Mutating a nanobody against a methyltransferase

The target is methylated-DNA--[protein]-cysteine S-methyltransferase from Actinomycetes, possibly a single domain of it.

Target sequence: MAQAIGADAERRGEHIYVAPARILAQTERELDEYFRGRRTDFEVPLDPDGTDFQLAVWDYLKTVPYGYTVTYGEISRMVGPGAPAQAVGQAVGHNKIAIIIPCHRVLGAGGKLTGYAGGLDRKRWLLDREEPKDIRSGRLF

Starting nanobody, numbered sequentially along the chain: QVQLQESGGGLVQAGGSLRLSCAASGSISSLYYVGWYRQAPGKQREFVAISNGGSAQYAGSVKGRFTISRDNAKNTVYLQMNSLEPEDTAVYYCNVGERLNNYWGQGTQVTVSA

Nothing here was measured: every structure and every effect on binding is a model's prediction.

Problem: What does Y32->H do in the nanobody's CDR1?

Solution: The mutation is computed to be favorable. The starting design has no reliable pose, whereas this variant settles with H32 against A56 and D59 on a target helix, hydrogen bonding to D59. A compact polar ring plausibly suits that acidic spot. The variant becomes the best design so far.

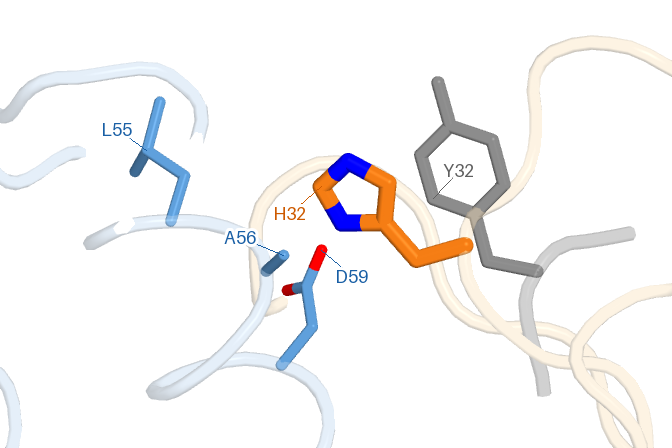
Y32->H beside target L55, A56 and D59, with the old side chain gray, the new one orange and target residues blue. In every panel, a dashed line is a polar contact in that particular model; the text counts only contacts that most of the models share.

Problem: How does N52->R in CDR2 fare?

Solution: It is computed to be neutral and is not kept. N52 rests on target M78 and hydrogen bonds to its backbone. With arginine the pose shifts, and R52 lies against target Y60 and T63, bonding to T63. The nanobody's framework picks up target T40, but its Y33 loses target A56, D59 and Y60, and its R45 nears the like charge of target R39. Gains and losses seem to cancel.

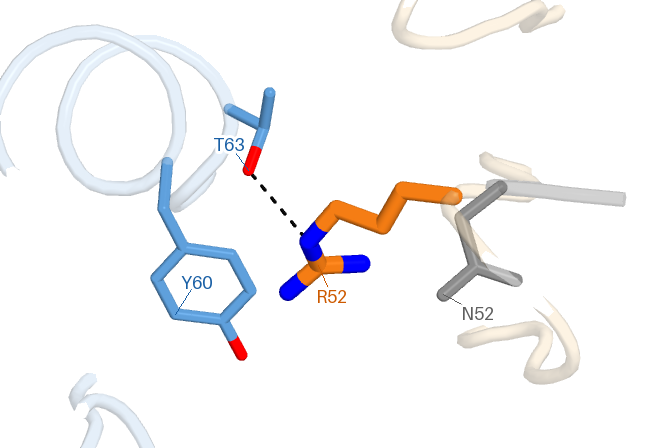
N52->R near target Y60 and T63, with the old binder laid onto the new pose.

Problem: What happens with Q57->M/N102->Q, in CDR2 and CDR3?

Solution: The pair is computed to be unfavorable and is dropped. Q57 hydrogen bonds to target Y60 and packs against M78 and F141, while N102 only grazes target K62. The variant has no dependable pose. Methionine cannot replace glutamine's hydrogen bond, but this pair alone cannot show which mutation is responsible.

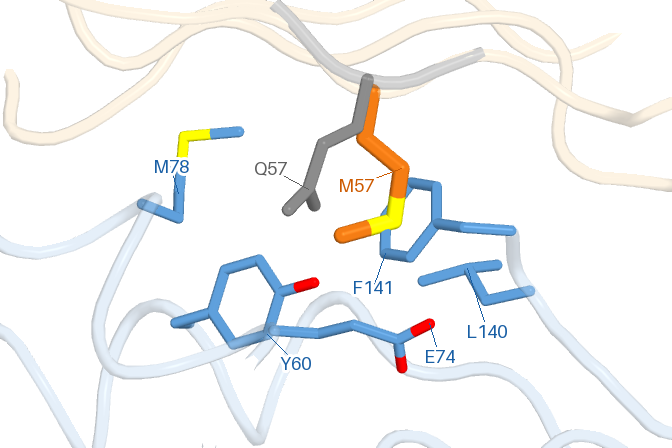
Q57->M near target Y60, E74, M78, L140 and F141, with the variant laid onto the earlier pose.

Problem: What about G54->Y in CDR2?

Solution: This is computed to be unfavorable, and glycine stays. G54 makes no lasting contact with the target, yet tyrosine here leaves the pose uncertain. Lost contacts cannot explain that; the loop may need glycine's flexibility or lack room for a ring.

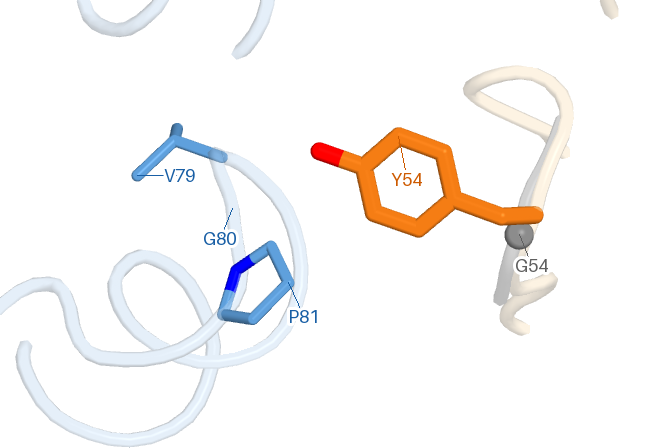
G54->Y near target V79, G80 and P81.

Problem: How does CDR2 respond to I50->V/N52->S?

Solution: The variant is computed to be strongly unfavorable and is set aside. I50 sits against target T63 and F141, and N52 holds target M78. Both replacements are shorter, and no convincing pose remains. They may fall short of the target surface, though their effects cannot be separated.

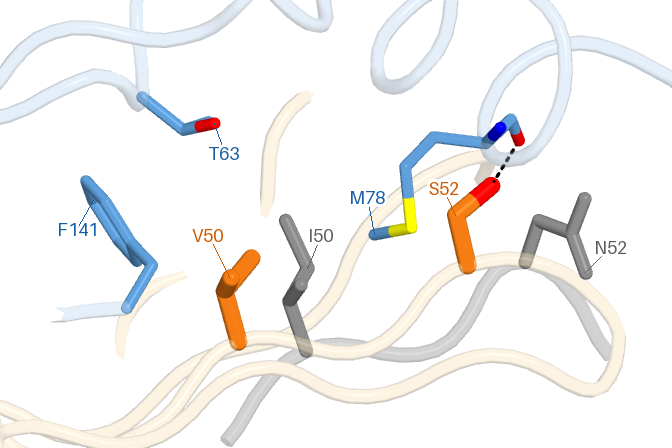
I50->V/N52->S near target T63, M78 and F141.

Problem: What is the effect of Y33->G/N101->S, in CDR1 and CDR3?

Solution: Together they are computed to be strongly unfavorable, so neither is kept. Y33 hydrogen bonds to the backbone of target A56 and lies across D59, Y60 and M78. N101 touches target P45 and bonds to the backbone of L46. The variant has no reliable pose. Deleting a ring that bridges two helices looks costly, but the serine may contribute too.

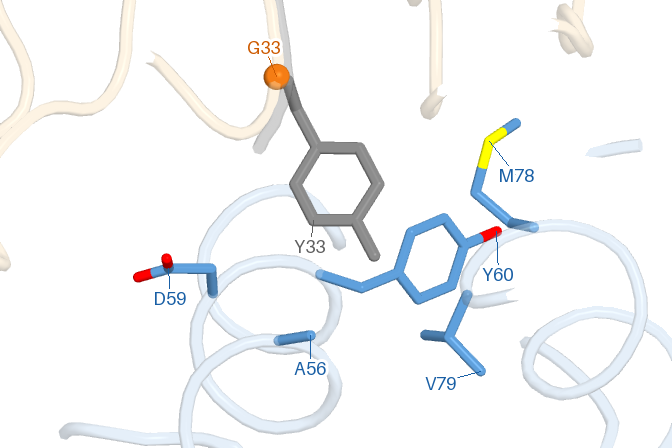
Y33->G near target A56, D59, Y60, M78 and V79, with the variant laid onto the earlier pose.

Problem: What does Q57->M do on its own?

Solution: Alone, it is computed to be unfavorable and is discarded. The pose again becomes uncertain, so this mutation is enough to cause a setback without N102->Q. Methionine could still pack against target M78 and F141, which suggests that glutamine's polar tip, with its hydrogen bond to target Y60, is what matters.

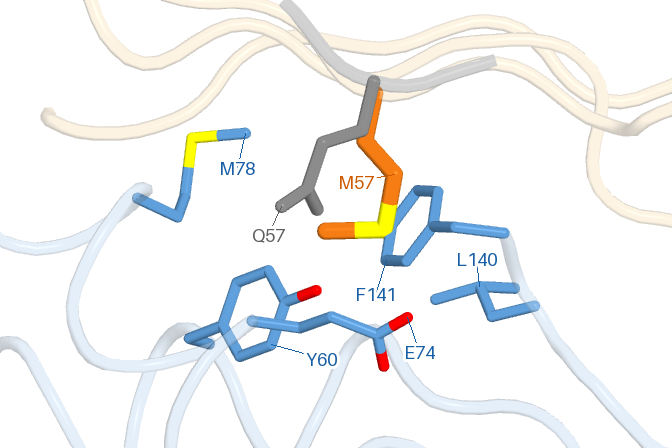
Q57->M alone near target Y60, E74, M78, L140 and F141, with the variant laid onto the earlier pose.

Problem: How does H32->R/R99->K, in CDR1 and CDR3, compare?

Solution: This pair is computed to be favorable and becomes the best design so far. R32 keeps histidine's packing on target A56 and D59 and forms salt bridges with target D52 and D59. K99, like the arginine before it, only brushes target L46 and D59. The nanobody's I50 also trades target F141 for Y60. A long, positive side chain suits this acidic patch and is a plausible explanation, though neither mutation is tried alone.

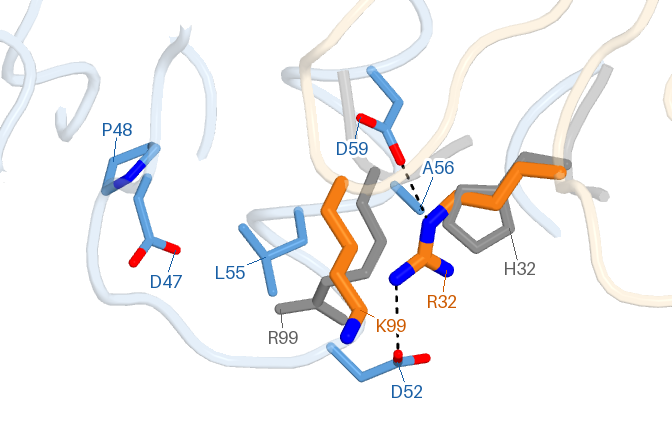
H32->R/R99->K near target D47, P48, D52, L55, A56 and D59.

Problem: What comes of Y33->I in CDR1?

Solution: Isoleucine is computed to be strongly unfavorable, and Y33 stays. No trustworthy pose survives. Isoleucine is hydrophobic, but it has neither a hydroxyl for the backbone of target A56 nor a flat ring to spread over D59, Y60 and M78. Together with the glycine variant, this suggests the site depends on tyrosine's reach and hydrogen bonding.

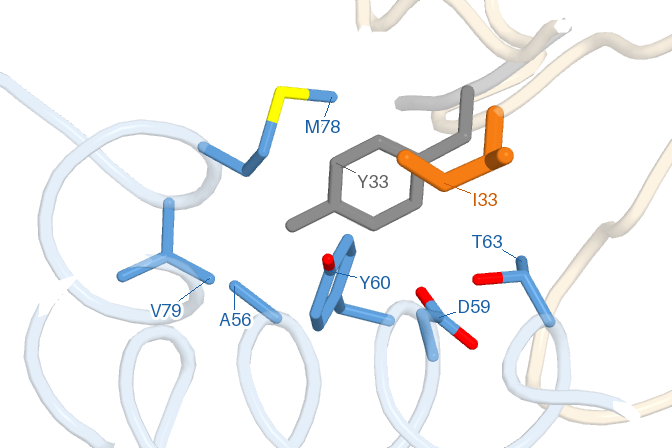
Y33->I near target A56, D59, Y60, T63, M78 and V79.

Problem: What does A59->W change in CDR2?

Solution: Tryptophan is computed to be favorable, making this the best design so far. A59 hardly reaches target L140, whereas W59 packs against Y68 in a target loop. The nanobody's F47 gains a backbone hydrogen bond to that same Y68, and its F47 and Y33 both meet target T63. F47 and Q57 give up their contacts with the target's L140 and F141 tail. The large ring appears to seat the nanobody against the loop instead.

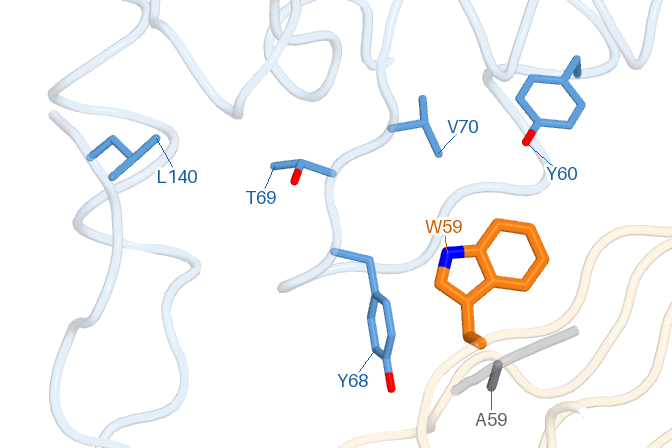
A59->W near target Y60, Y68, T69, V70 and L140.

Problem: How does S55->N in CDR2 turn out?

Solution: The change is computed to be neutral and is not carried forward. Serine and asparagine both just skim target R77 and M78. Elsewhere, the nanobody's N101 gains packing on target P45, while its F47 and K99 lose backbone hydrogen bonds to target Y68 and D59, respectively. This edge position seems to tolerate either small polar residue.

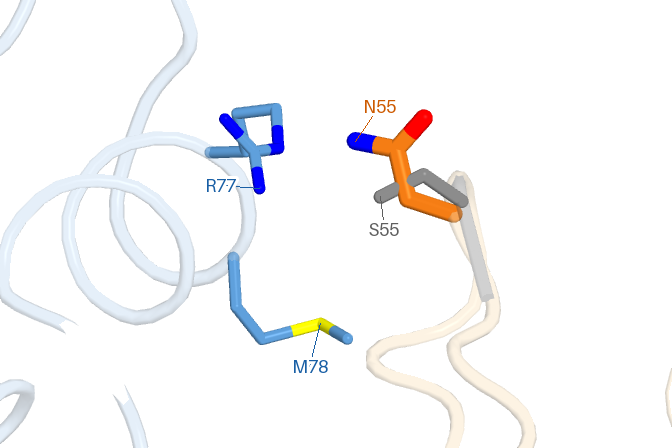
S55->N near target R77 and M78.

Problem: What follows from I50->T in CDR2?

Solution: Threonine is computed to be strongly unfavorable, so I50 remains. Isoleucine packs against target T63, and with threonine the pose is no longer reliable. Both branch close to the backbone, but threonine is shorter and polar, so it probably fills this spot poorly.

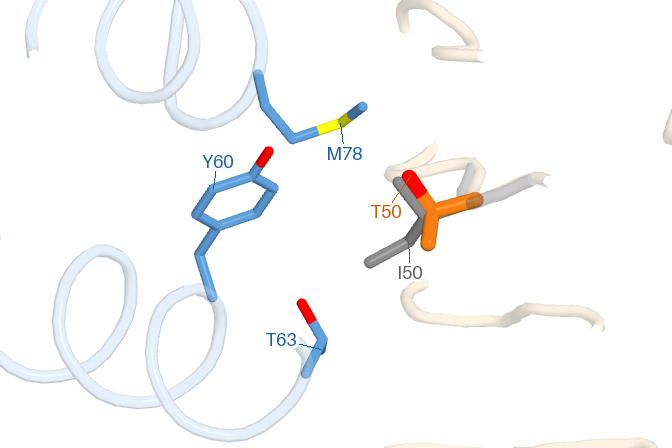
I50->T near target Y60, T63 and M78, with the variant laid onto the earlier pose.

Problem: And N101->L in CDR3?

Solution: It is computed to be unfavorable and is left behind. In the best design so far, N101 lightly touches target V44, P45 and L46. Leucine keeps only a faint contact with P45, and the nanobody's F47 loses its backbone hydrogen bond to target Y68. These small changes explain little, though leucine cannot make the bond to the L46 backbone that asparagine made earlier.

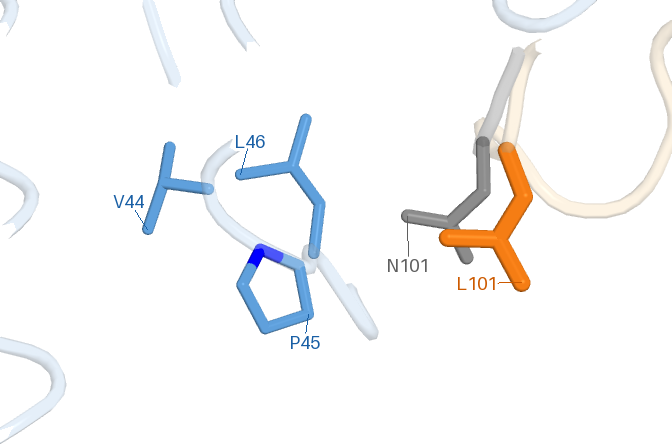
N101->L near target V44, P45 and L46.

Problem: What does I50->R do in CDR2?

Solution: Arginine is computed to be strongly unfavorable and is not adopted. Where isoleucine packs against target T63, R50 lies on target Y60 and hydrogen bonds to T63's side chain and backbone. The nanobody's F47 loses its own contact with T63. The new bonds do not rescue the variant, perhaps because burying a charge here is costly. All the substitutions at position 50 fit a preference for isoleucine's nonpolar bulk.

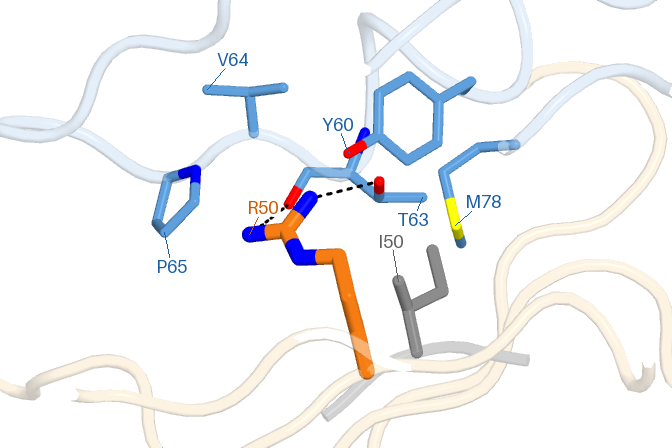
I50->R near target Y60, T63, V64, P65 and M78.

Problem: What is the result of G97->N/N102->Q in CDR3?

Solution: The combination is computed to be favorable and becomes the best design so far. G97 has no stable contact, but N97 hydrogen bonds to the backbone of target D59. Q102 retains asparagine's bond to the backbone of target K62 and also packs against that residue. Both amides seem well placed along the helix, and the credit cannot be assigned to either alone.

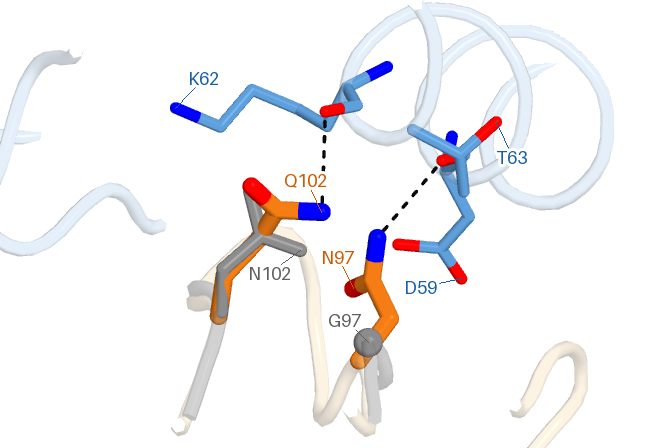
G97->N/N102->Q near target D59, K62 and T63.

Problem: How does L31->A in CDR1 fare?

Solution: The swap is computed to be neutral, and leucine stays. Neither side chain makes sustained contact with the target, which probably explains why size matters little here.

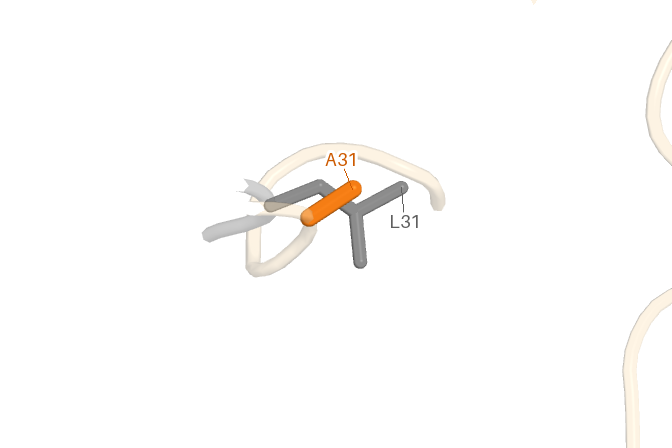
L31->A, with no target residue close enough to be drawn.

The best design overall carries Y32->R/A59->W/G97->N/R99->K/N102->Q, with position 32 reached by way of histidine. It is computed to be far more favorable than the start, although its predicted interface is only moderately confident.

Final sequence: QVQLQESGGGLVQAGGSLRLSCAASGSISSLRYVGWYRQAPGKQREFVAISNGGSAQYWGSVKGRFTISRDNAKNTVYLQMNSLEPEDTAVYYCNVNEKLNQYWGQGTQVTVSA

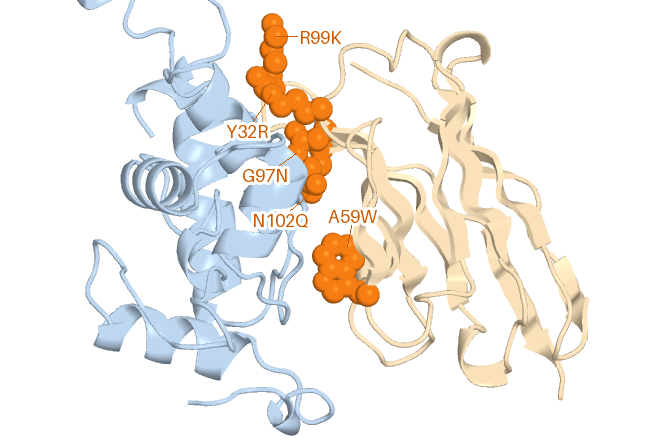
The final complex, with the target pale blue, the binder pale orange and side chains that differ from the start as orange spheres.

Against this target, the predictions favor a nanobody that covers the helix running from D52 to T63, along with nearby M78 and the loop around Y68. At the helix's acidic patch they favor a positive residue, R32, which in the final model pairs with target D59. In the center they favor tyrosine at nanobody position 33 and isoleucine at 50, both against target T63 and M78. An aromatic W59 joins framework F47 against target Y68.

Around this core, the predictions favor neutral amides on the nanobody: Q57 for target Y60, and N52, N97, N101 and Q102 for the backbones of target M78, D59, L46 and K62, respectively. The nanobody's L100 packs among target L46, P48 and W58, and its framework Y37, Q44 and R45 meet target P65, Y66 and D41, though none of these was mutated.

The models argue against replacing the nanobody's Y33 with a smaller residue, making position 50 polar or charged, swapping Q57 or N101 for a hydrophobic side chain, or putting a bulky ring at G54. The substitutions tried at its positions 31 and 55 make little predicted difference.